Designing a nanobody against thioredoxin

A tryptophan lies on the surface of thioredoxin, right beside the pair of cysteines the protein uses to reduce disulfide bonds. Its broad ring is the landmark of the site studied here, where a script changes a nanobody one or two residues at a time. Nothing is measured at the bench: all structures and effects on binding are computed predictions.

The target, thioredoxin: MASDKVVHITDHDFDEQVIKGKGLILVDFWAEWCGPCRMVAPILDELATEYEGQVTIAKLNVDENRQSAARFGIRSIPTILLFKDGAQVEQIIGALPKSAIKAKVQQHL

The starting nanobody: QLQLVESGGGLVQAGGSMRLSCAASRNINNLAVGWHRQAPGKQRELVAKIDRGITGYADSVKGRFTISRDNTKNTVYLQMNSLKVEDTAVYYCAAYDDVTYAFYWGQGTQVTVSS

Co-folded model of the target and the binder:
């Protein structure tokens, strides 16, 4: 299960939470049927704690939020997008290990 | 990146049949492949899957839909029989890429079942 520090976003609040948000925001695109997505979930829980106050960790379910998935051309899951002050700066495709995800986060702090 | 193209959709009358195809940019015969559908206002649902010869189906389509693959091609099929109005949806083919550890899907193909 995702930690209390992970933000669950939707098509309704994506702009307010991500585009108008300040700083570095990680958005994980996932779905219930996606086995590899379950491998990434605990990693994101850890990063949400480690980067509290520095990076916002968010998740968006692509089956429930089709507009955001289409808007960003999401054709694979898990896919992580990093936004810095509302602009996309990184894309991570697939269930990568924590060290690889963390390296990408560190590049944009 | 694995590319998938769905085809074979269209308009069909209730009780009819239709066959969907999923063509892949590389060999997917040993990969997990699934057909998903999304009706207007509904969440996407898995309706059929095949993983190295083992098949599975959603309860709503059992006995009516059959997933198969052509061992000589990079293609997976969904045979849909006894179609109902509630089968109306965009159908997506999703395949697991064991290089990136991600599922990919194509643009989808519309199936419309009229009464």
């Amino acid at each position: 299960m995702a930690s209390d520090k992970v933000v669950h976003i939707t098509d309704h609040d994506f702009d307010e939470q991500v585009i108008k948000g300040k700083g570095l925001i990680l958005v994980d695109f996932w779905a219930e049927w996606c086995g590899p997505c379950r491998m990434v979930a605990p990693i994101l829980d850890e990063l949400a704690t480690e980067y509290e106050g520095q990076v916002t960790i968010a998740k968006l379910n692509v089956d429930e939020n089709r507009q955001s998935a289409a808007r960003f051309g999401i054709r694979s899951i898990p896919t992580i997008l990093l936004f810095k002050d509302g602009a996309q700066v990184e894309q991570i495709i697939g269930a990568l290990p924590k060290s690889a995800i963390k390296a990408k986060v560190q590049q944009h702090l | 990146q694995l590319q998938l193209v769905e085809s074979g959709g269209g308009l069909v009358q209730a009780g009819g049949s239709m066959r969907l195809s999923c063509a892949a940019s590389r060999n997917i015969n040993n990969l997990a492949v699934g057909w998903h559908r999304q009706a207007p206002g509904k969440q996407r649902e898995l309706v059929a899957k095949i993983d190295r010869g083992i098949t599975g189906y959603a309860d709503s389509v059992k006995g009516r839909f059959t997933i198969s693959r052509d061992n000589t091609k990079n293609t997976v099929y969904l045979q849909m029989n006894s179609l109902k109005v509630e089968d109306t949806a965009v159908y997506y083919c999703a395949a697991y890429d064991d290089v990136t550890y991600a599922f990919y899907w194509g643009q989808g193909t519309q199936v419309t079942v009229s009464s």

Residues are numbered sequentially along each chain, not by an antibody scheme. In the starting model, the target's tryptophan, W33, meets the binder's framework residues H36 and W105, along with F103 from CDR3, the third binding loop. The backbones of binder Y101, F103 and W105 form hydrogen bonds with those of target A95, I77 and R75, respectively. Nearby, binder Q38, Q43 and R44 engage target D63, E64 and R66. Each mutant is built on and compared with the incumbent, the best design so far.

The first mutant changes Y to S at position 96 and Y to D at position 101, both in CDR3, and comes out behind in the prediction. In the incumbent, Y96 rests against target P36, while Y101 makes its backbone bond to target A95. The mutant cannot be placed reliably, so its contacts are unknown. Aromatic rings stack well on proline and serine offers no such surface, but either change could be responsible.

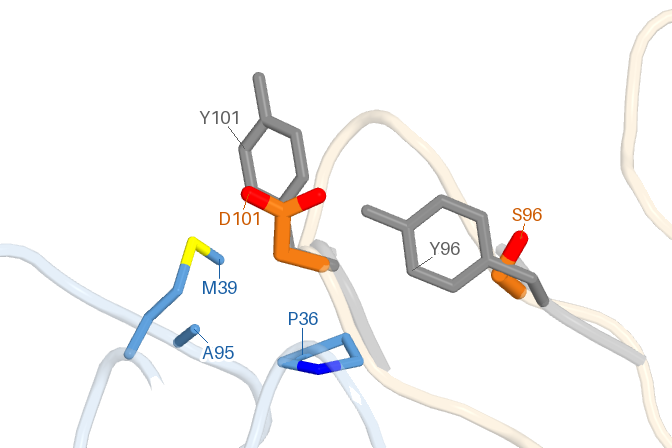
Y to S at position 96 and Y to D at position 101, with old side chains in gray, new ones in orange and target P36, M39 and A95 in blue. In every panel, a dashed line is a polar contact in that particular model; some don't hold up in repeat predictions, and the text doesn't count them.

With Y to I at position 96 and Y to H at position 101, predicted binding is reduced. These are milder replacements, keeping a hydrophobic side chain where Y96 meets target P36 and a ring at the position bonded to target A95. Even so, no dependable arrangement emerges, and the two effects cannot be separated.

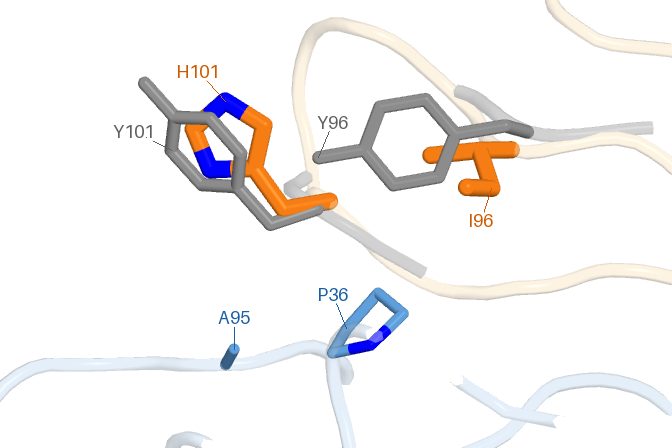
Y to I at position 96 and Y to H at position 101, beside target P36 and A95.

Pairing Y to I at position 96 with F to W at position 103 gives a mutant predicted to bind worse. The incumbent's F103 lies against target W33 and shares target P36 with Y96. A larger ring might crowd that spot, although the complex is too uncertain to show this.

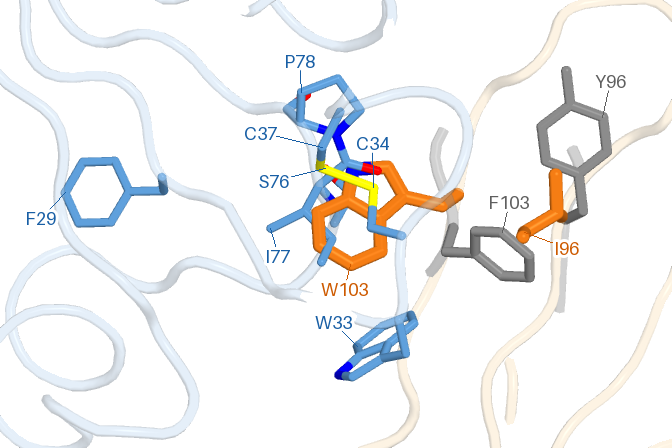
Y to I at position 96 and F to W at position 103, overlaid on the incumbent's pose, with target residues including W33, C34 and I77.

A single change, A to F at position 102, comes out far behind in the prediction. This CDR3 alanine only grazes target S76, I77, P78, I93 and G94, but both its neighbors bond to the target's backbone. The mutant has no trustworthy placement. Plausibly the loop runs too close to the surface here to accommodate a ring.

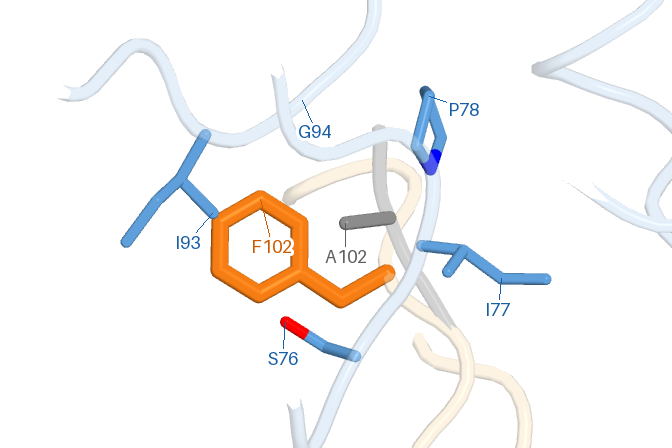
A to F at position 102, among target S76, I77, P78, I93 and G94.

The next mutant has L to F at position 31 in CDR1 and R to K at position 52 in CDR2, and is predicted to bind worse. Neither position touches the target consistently, before or after. Elsewhere, binder H36 leaves target W33, and the backbone bond to target A95 passes from Y101 to T100. Binder Y101 now meets target P36, and Q38 gains a hydrogen bond to target R66. The effect seems indirect, perhaps a shift in how the loops sit.

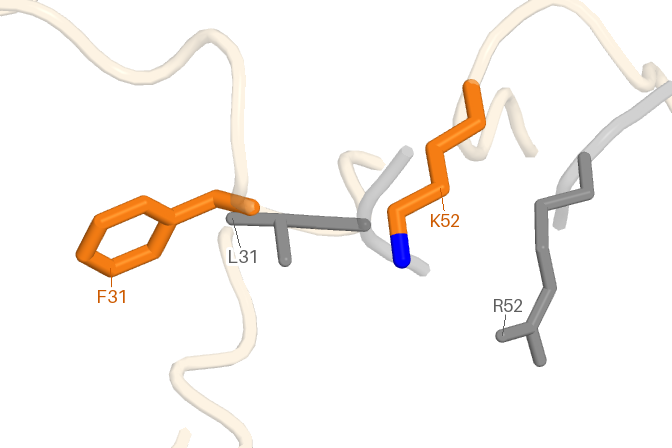
L to F at position 31 and R to K at position 52, with no target residue close enough to draw.

Changing A to G at position 102 sharply reduces predicted binding. Glycine removes the methyl group from a residue that skims the target around I77 and G94, and the binder no longer finds a definite position. That methyl may fill a shallow space, or glycine may loosen a backbone that needs to stay aligned with the target's.

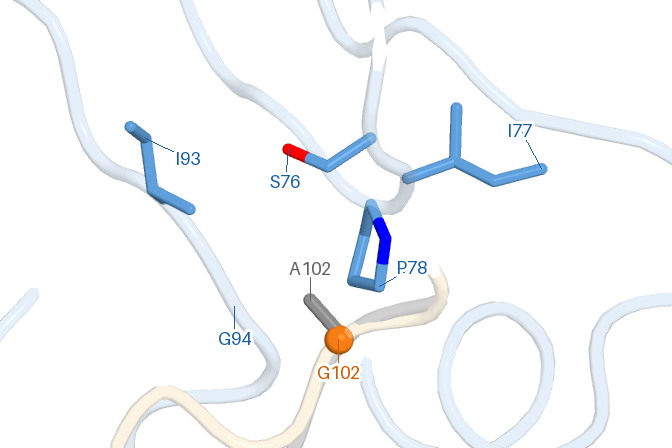
A to G at position 102, with target S76, I77, P78, I93 and G94.

On its own, Y to I at position 96 falls behind the incumbent in the prediction. Isoleucine fails to keep the tyrosine's contact with target P36, and the bond to target A95 again moves from binder Y101 to T100. Binder Q38 gains a hydrogen bond to target R66 and F103 reaches target C34, without making up the difference. Hydrophobicity alone appears insufficient at 96, where the reach and flat face of tyrosine probably matter.

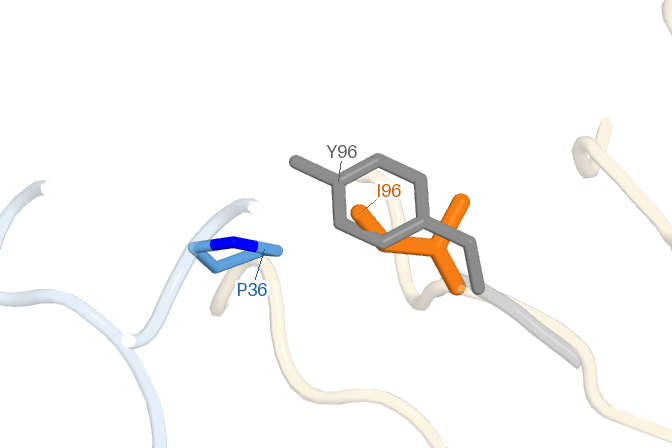
Y to I at position 96, next to target P36.

The mutant with A to I at position 102 is predicted to bind worse. Alanine's light touch on the target's S76 to P78 loop gives way to an unresolved complex. Isoleucine branches right next to the backbone, which would be awkward in a tight space.

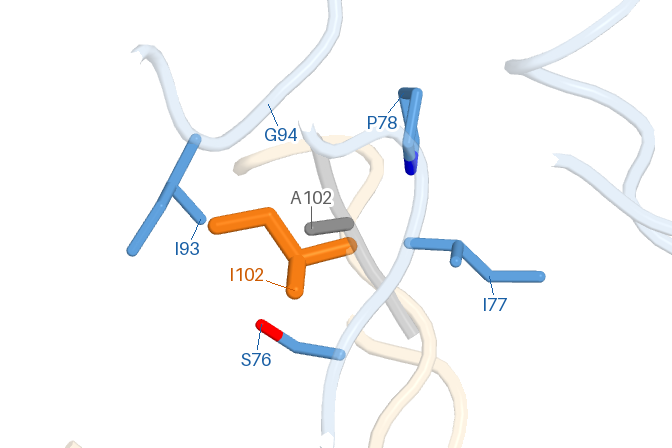
A to I at position 102, facing target S76, I77, P78, I93 and G94.

Y to R at position 101 leaves predicted binding greatly reduced. The tyrosine bonds to target A95 through its backbone, which arginine could also do, yet the mutant has no reliable fit. That contact does not explain the loss, though the ring may help shape CDR3.

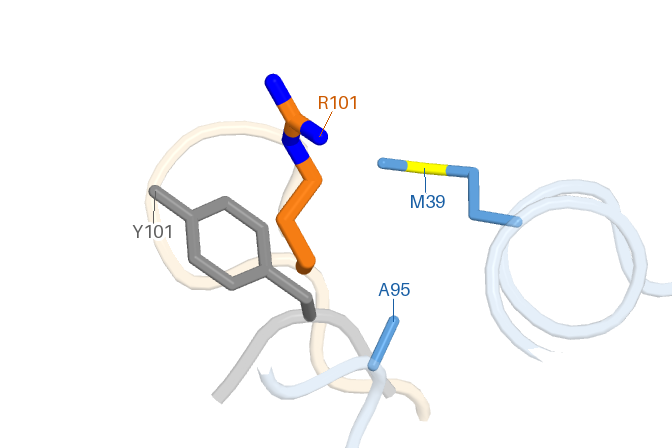
Y to R at position 101, overlaid on the incumbent's pose near target M39 and A95.

With V to D at position 99, in CDR3, the design comes out behind in the prediction. Valine makes no lasting target contact and the mutant's placement is uncertain, so contacts offer no explanation. Aspartate holds its charge close to the backbone and might favor a different loop shape.

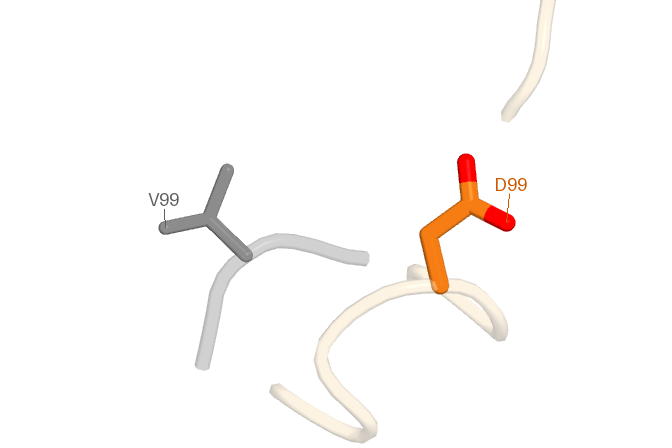
V to D at position 99, overlaid on the incumbent's pose, with no target residue in drawing range.

Combining A to Y at position 32, in CDR1, with V to E at position 99 greatly improves predicted binding, and this mutant becomes the incumbent. Neither position has a steady target contact in either design. Elsewhere, binder A94 settles against target W33 and Q38 gains a hydrogen bond to target R66, while W105 loses touch with target I74. The changes may adjust how the binding face is presented, but neither can be credited alone.

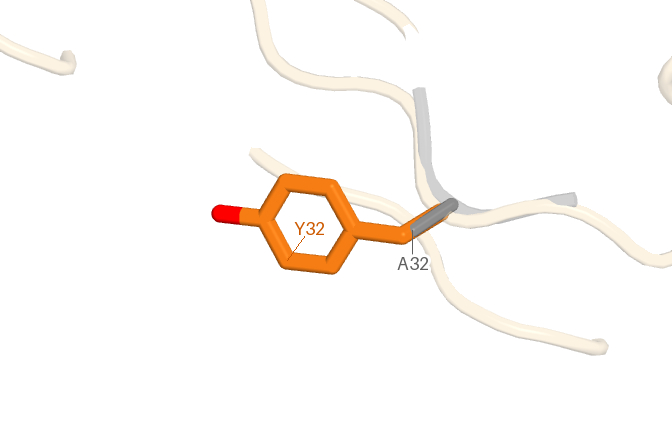
A to Y at position 32, with no target residue near enough to show.

On this new background, A to L at position 102 is predicted to bind far worse. Where alanine brushes the target loops carrying I77 and I93, leucine yields no convincing complex. Taken with phenylalanine, isoleucine and glycine, it suggests a position that tolerates neither extra bulk nor the loss of its side chain.

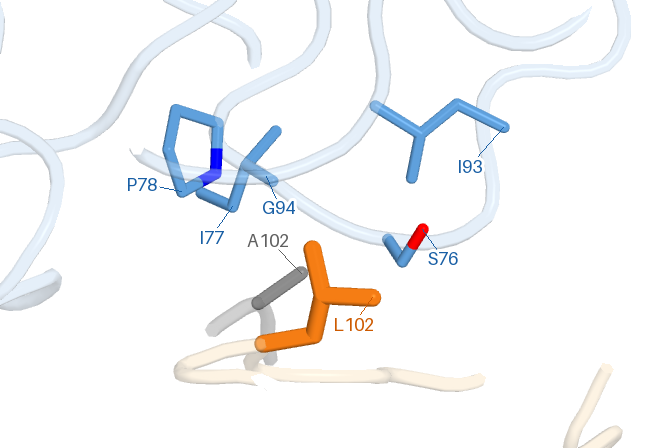
A to L at position 102, alongside target S76, I77, P78, I93 and G94.

T to Q at position 100 together with F to V at position 103 lands far behind in the prediction. Binder T100 only skirts target I93, G94 and A95, whereas Q100 forms a backbone bond to A95. V103 retains the contacts with target W33 and P36 and the bond to I77. Binder Y101 picks up target M39 and W105 regains target I74, but binder A94 loses W33. Valine may cover the same partners less fully than a ring does, although the glutamine could also be at fault.

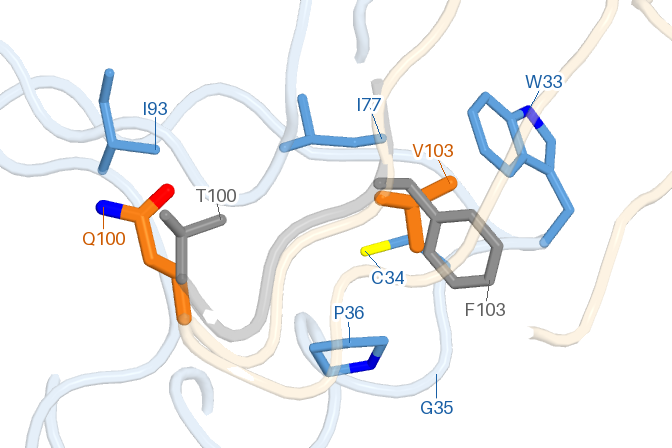
T to Q at position 100 and F to V at position 103, with target residues including W33, P36, I77 and I93.

After Y to N at position 104, in CDR3, predicted binding is essentially unchanged, and the incumbent stays. Tyrosine leans on target S76, while asparagine forms a hydrogen bond to it. A small polar serine can accept either kind of partner, and the exchange looks roughly even.

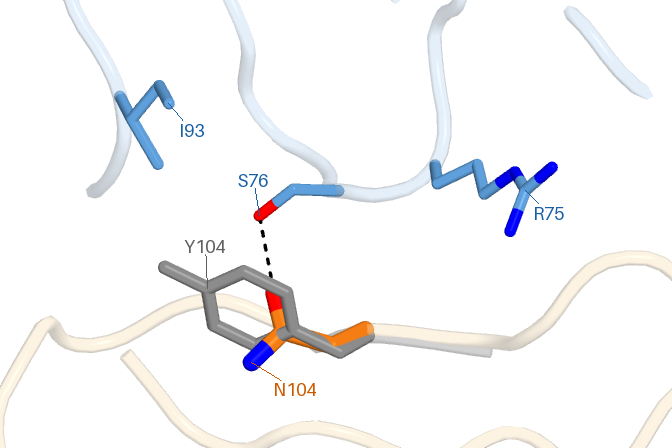
Y to N at position 104, near target R75, S76 and I93.

F to Y at position 103 reduces predicted binding. Tyrosine keeps the contacts with target W33 and P36 and the backbone bond to I77, and also touches C34. The only chemical addition is a hydroxyl, so a likely cost is tucking a polar group into a largely nonpolar spot with no hydrogen bond in return.

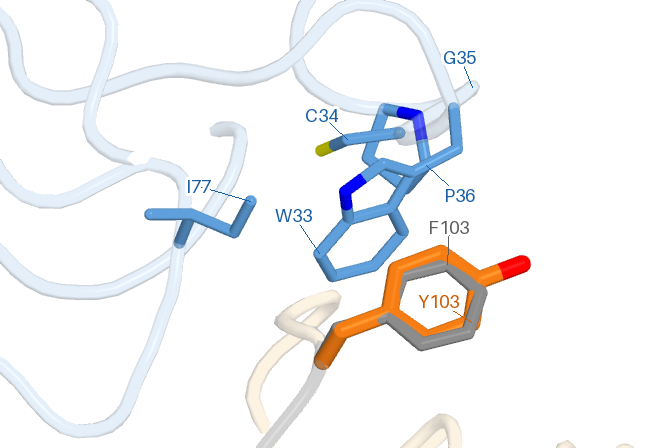
F to Y at position 103, with target W33, C34, G35, P36 and I77.

A mutant carrying T to S at position 100 and Y to F at position 104 comes out ahead in the prediction, and both changes are kept. Serine, like threonine, makes only glancing contact with target I93, G94 and A95. Phenylalanine stays on target S76 and also reaches I93. Dropping the hydroxyl may suit that hydrophobic neighbor, but the serine's contribution cannot be separated out.

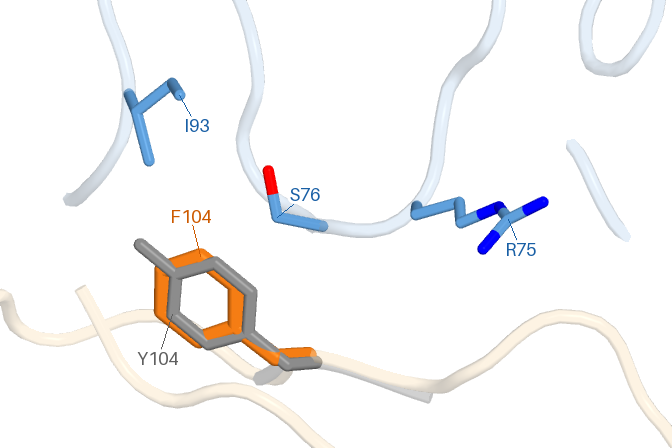
Y to F at position 104, beside target R75, S76 and I93.

With Y to P at position 32, the design is predicted to bind better and takes over as incumbent. Neither residue holds a contact with the target, so the interface does not explain the gain. Proline restricts the backbone and may steady the end of CDR1.

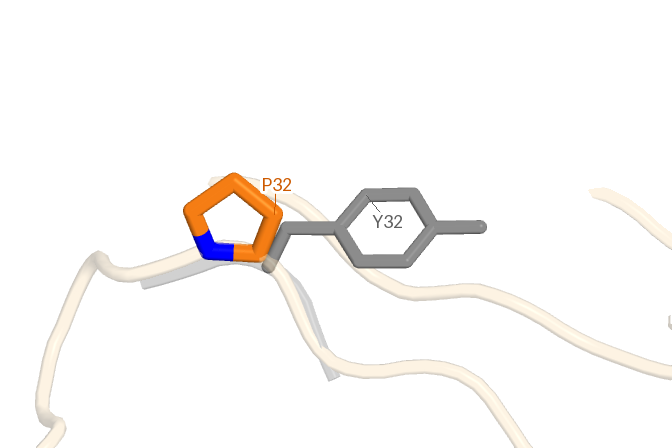
Y to P at position 32, with no target residue close enough to appear.

Changing S to M at position 100 and F to E at position 104 strongly reduces predicted binding. In the incumbent, S100 lightly touches target I93 to A95 and F104 rests on target S76, while the mutant cannot be positioned with any certainty. Methionine may be too bulky, or glutamate's charge may be costly where a ring used to lie.

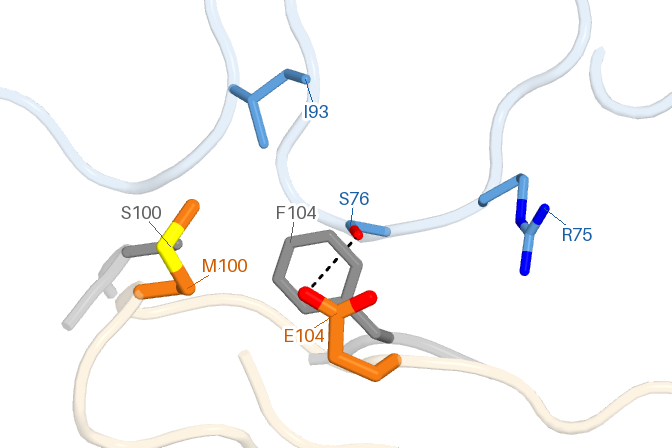
S to M at position 100 and F to E at position 104, with target R75, S76 and I93.

The best design overall carries A to P at position 32, V to E at position 99, T to S at position 100 and Y to F at position 104. It is predicted to bind far better than the start, and its interface is modelled with confidence.

Its sequence: QLQLVESGGGLVQAGGSMRLSCAASRNINNLPVGWHRQAPGKQRELVAKIDRGITGYADSVKGRFTISRDNTKNTVYLQMNSLKVEDTAVYYCAAYDDESYAFFWGQGTQVTVSS

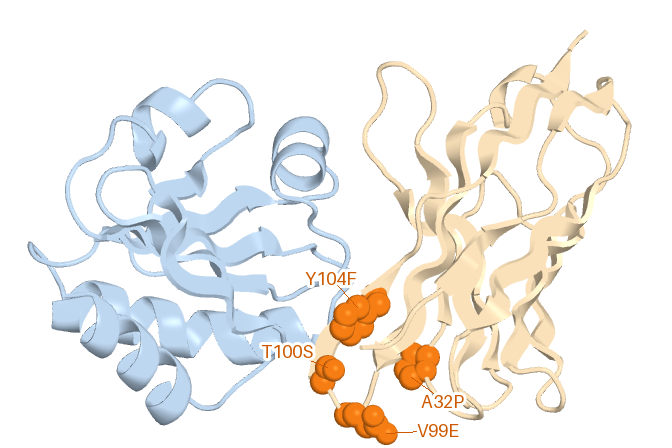
The final complex, with thioredoxin in pale blue, the nanobody in pale orange and side chains that differ from the start as orange spheres.

Against thioredoxin, the predictions favor a binder that covers target W33 and P36 with mostly aromatic side chains. Binder H36, A94, F103 and W105 gather around the tryptophan, and Y96 and F103 meet the proline. Backbone bonds from binder Y101, F103 and W105 to target A95, I77 and R75 align the chain, while binder Q38, Q43 and R44 meet the polar patch of target D63, E64 and R66. The framework positions and A94 are never varied, so their roles rest on the modelled contacts alone.

Among the binder side chains tried, the predictions prefer tyrosine at 96 and 101, alanine at 102 and phenylalanine at 103. Position 104 accepts a ring or a neutral hydrogen-bonding group, and does best as phenylalanine alongside serine at 100. Away from direct contact, they favor proline at 32 in a design with glutamate at 99. They disfavor isoleucine at 96, aspartate at 99, arginine at 101, glycine or added bulk at 102, and a hydroxyl on the ring at 103. The pairings that fare worst in the predictions are glutamine at 100 with valine at 103, and methionine at 100 with glutamate at 104.